# Mutating a minibinder against a pneumococcal glycosyltransferase

The target is a glycosyltransferase family 2 protein from Streptococcus pneumoniae.

Target sequence: MIEVSIIIPIYNAEKTIKNCVDSALKQNLESLEVILVNDGSNDSTAEILNQYDRNSRVKIFHQLNKGVSTARNKGLSHASGEYVFFSKFR

Starting binder sequence: DPSAYIRLLDPDGNEIGFSDSGDDSDLGFAAILERIYDIVAESDDPSDETRNKSLSILQKMIDAQ

Predicted structure:
Amino acid sequence: MIEVSIIIPIYNAEKTIKNCVDSALKQNLESLEVILVNDGSNDSTAEILNQYDRNSRVKIFHQLNKGVSTARNKGLSHASGEYVFFSKFR
Amino acid sequence: DPSAYIRLLDPDGNEIGFSDSGDDSDLGFAAILERIYDIVAESDDPSDETRNKSLSILQKMIDAQ
């Protein structure tokens, strides 16, 4: 049973996204999923995100650039956690 | 355009906390989590069960920083 879903909407974040995702994965939670929604980035973001495909706690979705609200809602539609965090980490 | 933020929803989809870095580019996620902890602790909106569970989750995340 997933306790927490962390949803991270992402656009053109090639310089910061690895630290952001790694920080989300370091949370000391027993049942965590991290949901990454790429909102049609045109830099190296998608390539960096795909490096996380092997992590069973990570779900990655790509969409056309439709804005942060659409990306957030797409992440929420796939979230299984009882509690949901929408976040951007530094 | 804050450099960091957190928005927390309960199981019913209700927002029970939100905070961001605002103009303070040095404000890290630990500080934002602590702000949300205080907001949830002082809130009358959630049931006692939801509040206590939310605070437990937030404390675990704060401790991980």
């Amino acid at each position: 049973m997933i306790e927490v879903s962390i949803i991270i909407p992402i656009y053109n974040a090639e310089k910061t996204i690895k630290n952001c995702v790694d920080s989300a994965l370091k949370q000391n939670l027993e049942s965590l999923e991290v949901i990454l929604v790429n909102d049609g980035s045109n830099d190296s973001t998608a390539e960096i995100l795909n490096q996380y495909d092997r992590n069973s706690r990570v779900k990655i979705f790509h969409q056309l650039n439709k804005g942060v609200s659409t990306a957030r809602n797409k992440g929420l539609s796939h979230a299984s956690g009882e509690y949901v965090f929408f976040s951007k980490f530094r | 355009d804050p450099s960091a933020y957190i928005r927390l929803l309960d199981p019913d989809g209700n927002e029970i906390g939100f905070s961001d870095s605002g103009d303070d580019s040095d404000l890290g996620f630990a500080a934002i989590l602590e702000r949300i902890y205080d907001i949830v602790a002082e809130s009358d909106d959630p049931s006692d069960e939801t509040r206590n569970k939310s605070l437990s989750i937030l404390q675990k995340m704060i401790d991980a920083q």

All structures and effects on binding described here are computed predictions, not laboratory measurements.

## Mutant 1

Q: What does S54A, in the binder's second helix, do to the starting design?

A: Computed binding goes up, and S54A is carried forward. Serine only grazes target Y83, whereas alanine packs against it, and binder T50 gains packing and a backbone hydrogen bond with the same tyrosine. A small, nonpolar, helix-favoring residue probably suits this aromatic neighbor better.

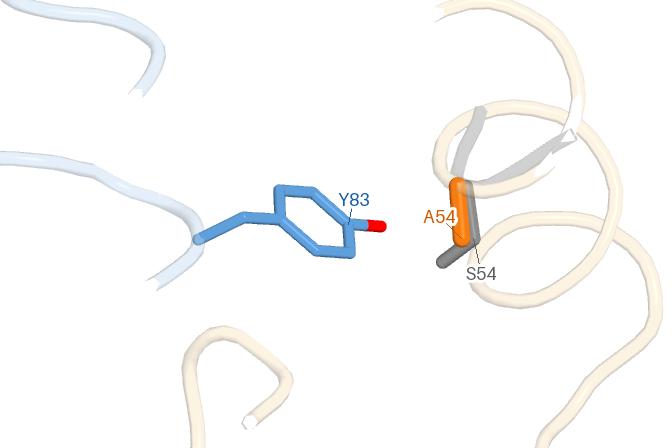
S54A beside target Y83, with the old side chain gray, the new one orange and the target blue. Dashes in these pictures mark polar contacts in a single prediction; some don't hold up in repeat predictions, and the text doesn't count them.

## Mutant 2

Q: How does R7M, in the binder's first strand, compare with the best design so far?

A: It ranks about the same and is not kept. Methionine removes a positive charge close to target R72, while preserving the packing and backbone hydrogen bond with target F86. The charge repulsion apparently costs little.

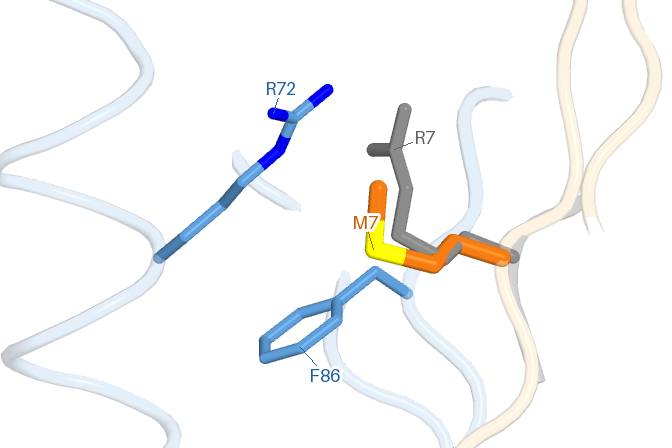
R7M with target R72 and F86.

## Mutant 3

Q: What happens with Y5I in the first strand and A54F in the second helix?

A: Computed binding goes down sharply, and the binder cannot be placed reliably. Before the change, binder Y5 lies against target F86, S87 and K88, and binder A54 against target Y83. Isoleucine may cover too little surface, or phenylalanine may be too bulky, but the pair cannot separate these possibilities.

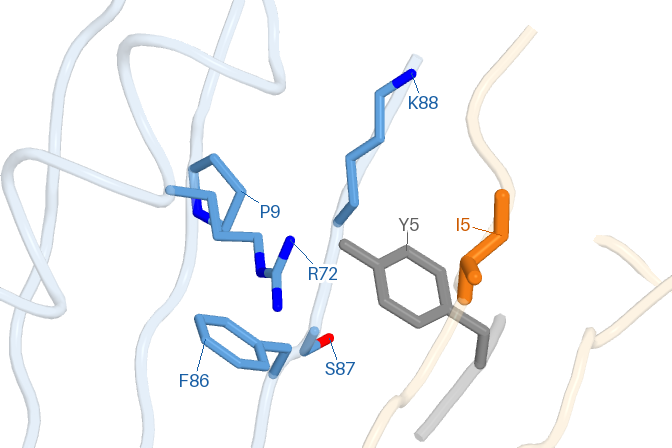
Y5I among target P9, R72, F86, S87 and K88.

## Mutant 4

Q: Does P2N, in the binder's opening loop, make a difference?

A: Computed binding is essentially unchanged, so proline stays. Proline rests on target K88, while asparagine only brushes K88 and R90. A new backbone hydrogen bond from binder D1 to target K88 may offset the lost packing.

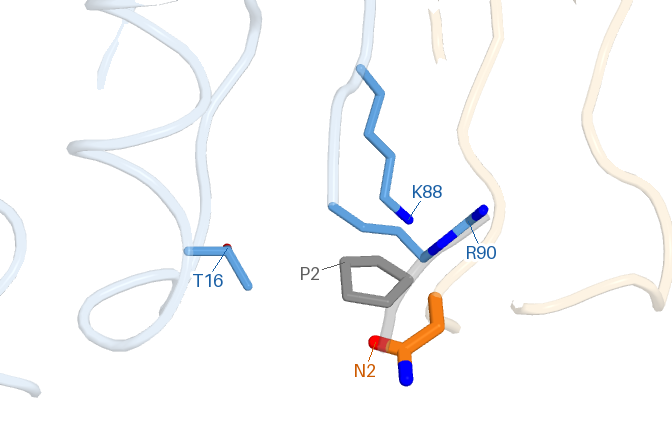
P2N near target T16, K88 and R90.

## Mutant 5

Q: How do R7K in the first strand and K60Y in the second helix fare together?

A: The mutant ranks far lower. Lysine keeps the contacts with target F86, and tyrosine keeps target L29 while adding packing and a hydrogen bond at target N28. Although other contacts also appear, binder T50 loses its packing on target Y83, and binder K53 loses packing on target E3 and a salt bridge to E82. These losses may outweigh the gains, but neither mutation can be blamed alone.

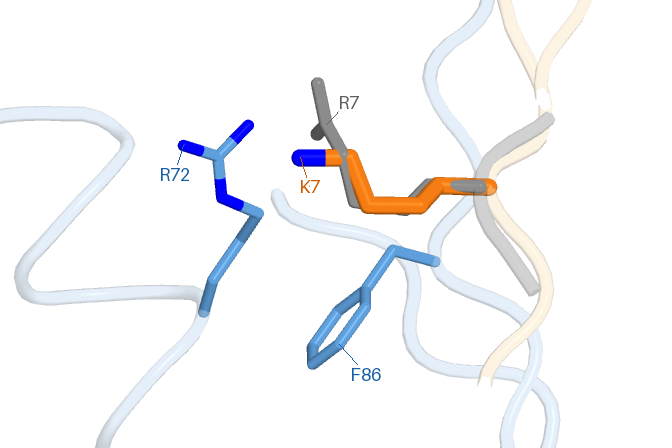
R7K with target R72 and F86.

## Mutant 6

Q: What follows from A4D in the opening loop?

A: Computed binding goes down. Alanine hardly reaches target K88 and R90, whereas aspartate forms a salt bridge with K88. However, neighboring binder Y5 loses its packing on target F86 and S87, and trades a hydrogen bond with S87 for one with R72. The salt bridge seems not to repay that rearrangement.

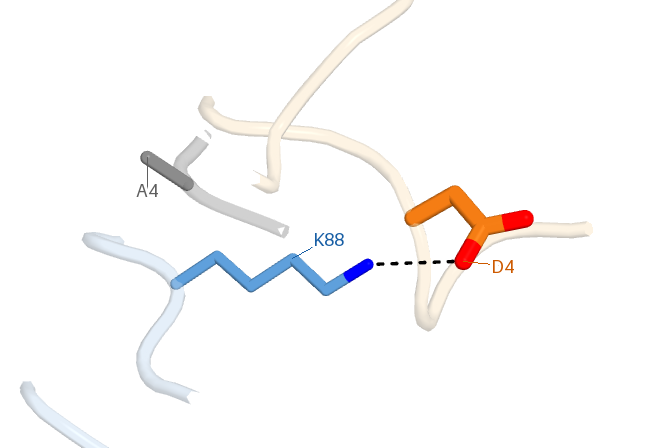
A4D beside target K88, with the old binder laid onto the new pose.

## Mutant 7

Q: What about D1S with A4W, both in the opening loop?

A: This pair ranks lower. Neither residue at binder position 1 holds a lasting target contact, while tryptophan replaces alanine's marginal contacts with packing on target F89. The contacts do not explain the decline.

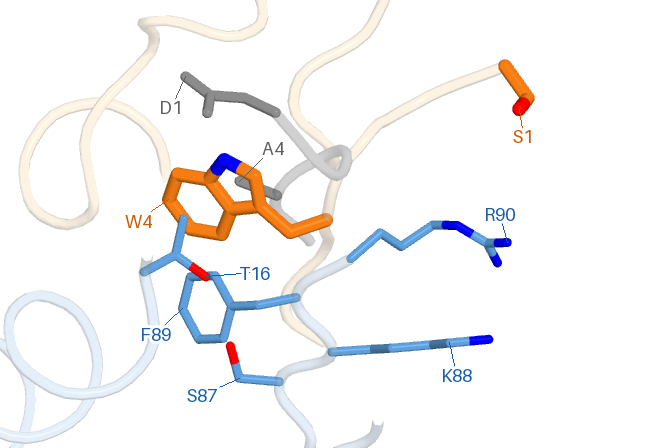
A4W and D1S with target T16, S87, K88, F89 and R90.

## Mutant 8

Q: Where does R7I in the first strand, combined with T50R in the second helix, rank?

A: It roughly ties with the best design so far, and neither mutation is kept. Isoleucine retains the contacts with target F86 and removes the like charge near target R72. Arginine loses threonine's packing on target Y83 but keeps the backbone hydrogen bond, which needs no particular side chain.

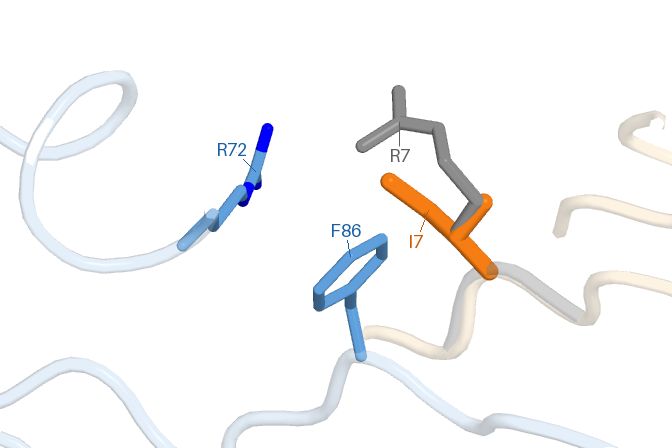
R7I with target R72 and F86.

## Mutant 9

Q: What is the effect of S25Q, in a binder loop?

A: The rank holds about steady, and serine stays. Neither side chain makes a lasting target contact in this comparison, so exchanging one polar group for another plausibly matters little.

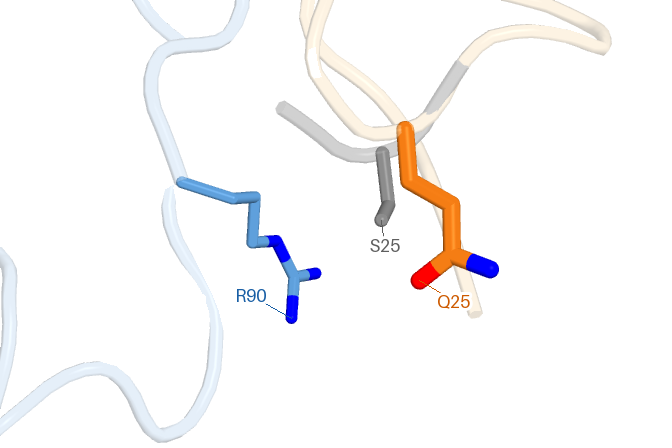
S25Q with target R90.

## Mutant 10

Q: How does the first strand respond to L8A?

A: Computed binding goes down. Leucine touches both target Y83 and F85, but alanine reaches only F85, and binder I6 shifts from target F85 to S87. A methyl group is probably too small to fill the space beside these aromatic rings.

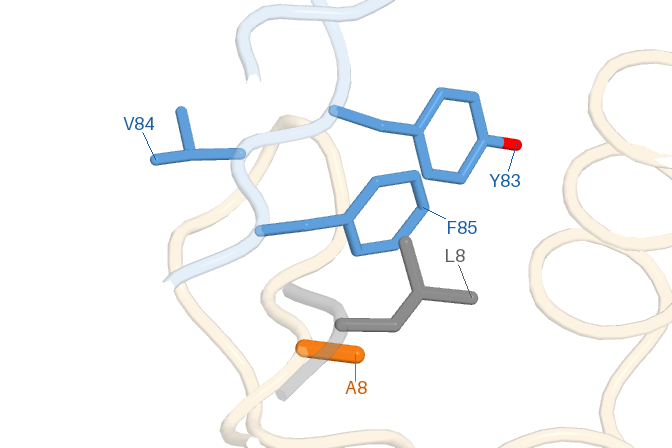
L8A beside target Y83, V84 and F85.

## Mutant 11

Q: What do L8Q in the first strand and M61E in the second helix do?

A: The mutant ranks far lower, with no dependable binding pose. In the best design so far, binder L8 and M61 both meet target F85, with L8 also on target Y83 and M61 on target Q27 and L29. Burying an amide and a charge in this largely hydrophobic patch is likely costly, though their separate effects are unknown.

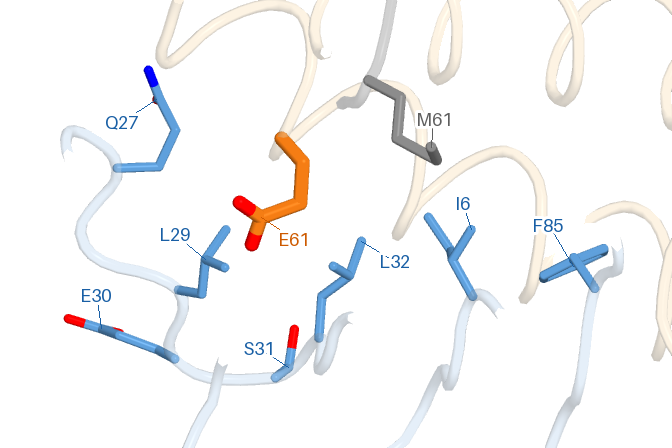
M61E among target I6, Q27, L29, E30, S31, L32 and F85.

## Mutant 12

Q: What comes of pairing S25A in the loop with I57A in the second helix?

A: Computed binding goes down steeply, and the pose becomes uncertain. Binder S25 has no stable contact to lose, whereas binder I57 nestles among target E3, V4, Y83 and F85. Removing that hydrophobic bulk is the likelier cause, although I57A is not tested alone.

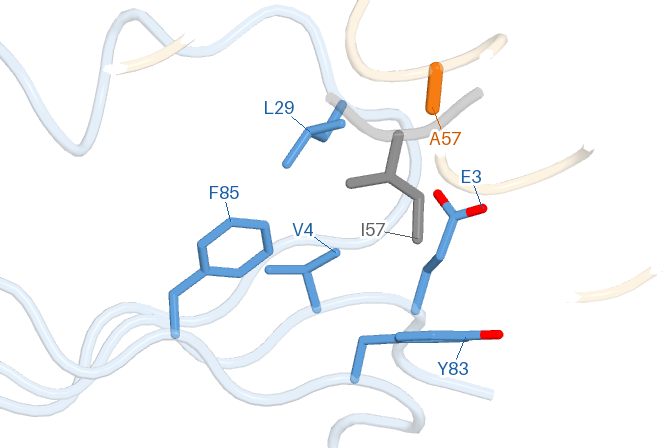
I57A with target E3, V4, L29, Y83 and F85, the mutant laid onto the earlier design's pose.

## Mutant 13

Q: How does R7M fare alongside F29E, in the binder's first helix?

A: The pair ranks higher, and both mutations join S54A in the best design so far. Like phenylalanine, glutamate packs against target F89, but it also hydrogen-bonds to target S23 and Q27. Methionine keeps the contacts with target F86, while binder Y5 loses a backbone hydrogen bond to target S87. Because R7M alone changes little, the gain probably comes from glutamate finding polar partners.

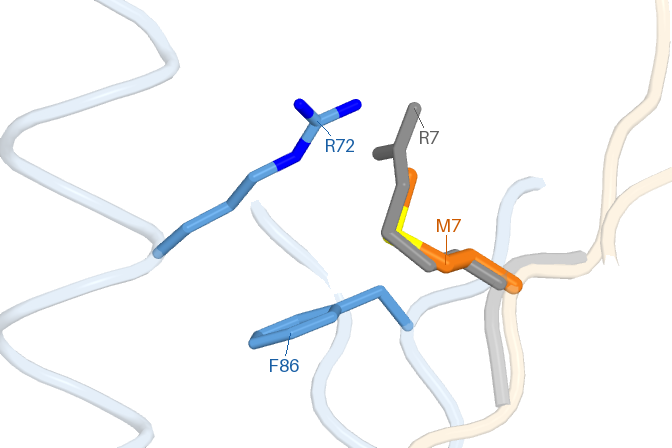
R7M beside target R72 and F86.

## Mutant 14

Q: Does S25D, which adds a charge to the binder's loop, alter the ranking?

A: It ranks about level and is not kept. Binder S25 now makes a backbone hydrogen bond to target R90, and aspartate simply preserves it without adding a salt bridge.

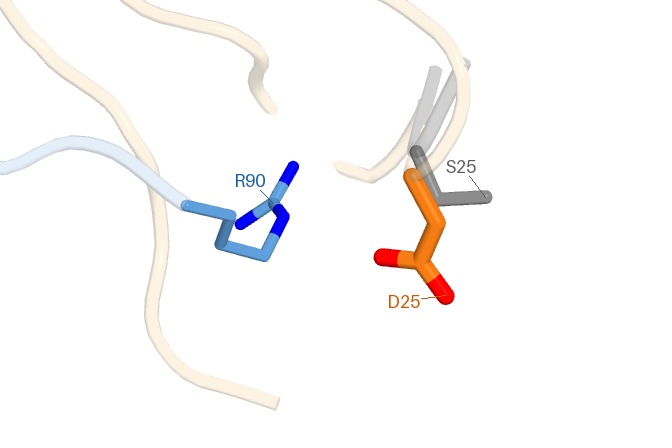
S25D with target R90.

## Mutant 15

Q: What happens with Y5F in the first strand and A54S in the second helix?

A: Computed binding goes down. Phenylalanine keeps target F86 and K88 but loses packing on S87 and, lacking a hydroxyl, the hydrogen bond to R72. Serine scarcely reaches target Y83, binder T50 loses its contacts there, and binder K53 loses its salt bridge to target E82. Undoing S54A probably contributes, leaving the share of Y5F uncertain.

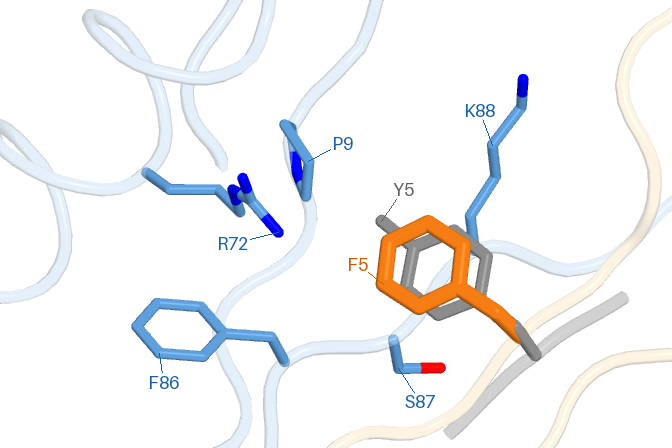
Y5F among target P9, R72, F86, S87 and K88.

## Mutant 16

Q: How do P2E in the opening loop and I6L in the first strand perform?

A: Together they rank lower. Glutamate lies against target K88 but loses the backbone hydrogen bond to it. Leucine meets target S87 in place of isoleucine's partners, F85 and F89. Beta-branched isoleucine may fit this strand better, although either mutation could be responsible.

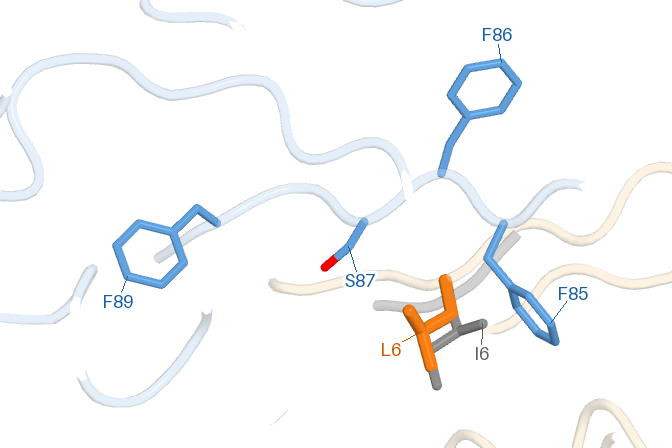
I6L with target F85, F86, S87 and F89.

## Mutant 17

Q: What results from L8V in the first strand and P46V in a loop?

A: Computed binding stays about the same, and neither mutation is kept. Binder position 46 has no lasting target contact either way. Valine keeps target F85 and loses Y83, as alanine does, so that loss alone cannot explain why L8A ranks lower. Valine's greater bulk and preference for strands may make the difference.

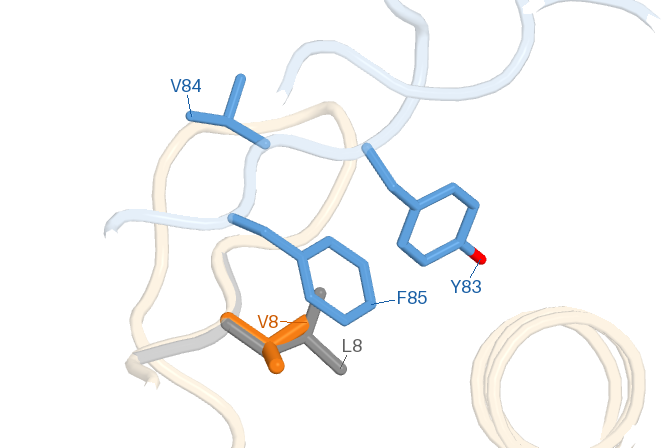
L8V beside target Y83, V84 and F85.

## The final design and what the target wants

The best design overall is mutant 13, carrying R7M, F29E and S54A. It ranks far higher than the starting design, and its interface is predicted with confidence.

Final binder sequence: DPSAYIMLLDPDGNEIGFSDSGDDSDLGEAAILERIYDIVAESDDPSDETRNKALSILQKMIDAQ

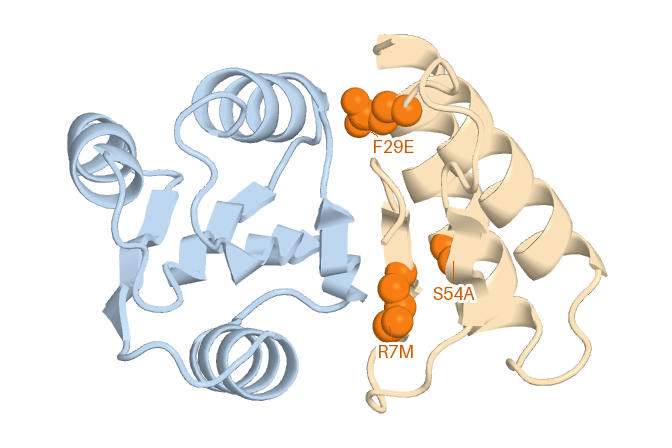
The final complex, with the target pale blue, the binder pale orange and the side chains changed by R7M, F29E and S54A as orange spheres.

The predictions favor a binder strand whose positions 5, 7 and 9 pair backbone to backbone with target K88, F86 and V84. Along that strand, they support tyrosine at 5 and isoleucine at 6, though both are changed only in double mutants, and leucine or valine at 8. Position 7 accepts arginine, methionine or isoleucine.

In the binder's helices, the predictions favor alanine at 54 against target Y83, hydrophobic I57 and M61 around target F85, and glutamate at 29 within reach of target S23 and Q27. Binder K53 supplies salt bridges to target E3 and E82, while loop position 25 tolerates several polar residues.

The predictions disfavor trimming the large hydrophobic side chains facing target Y83 and F85 to alanine, or making them polar. Mutants with charge or bulk at binder position 4, or an aromatic ring at 54 or 60, also rank lower, so a new contact is best judged together with what happens to the rest of the interface.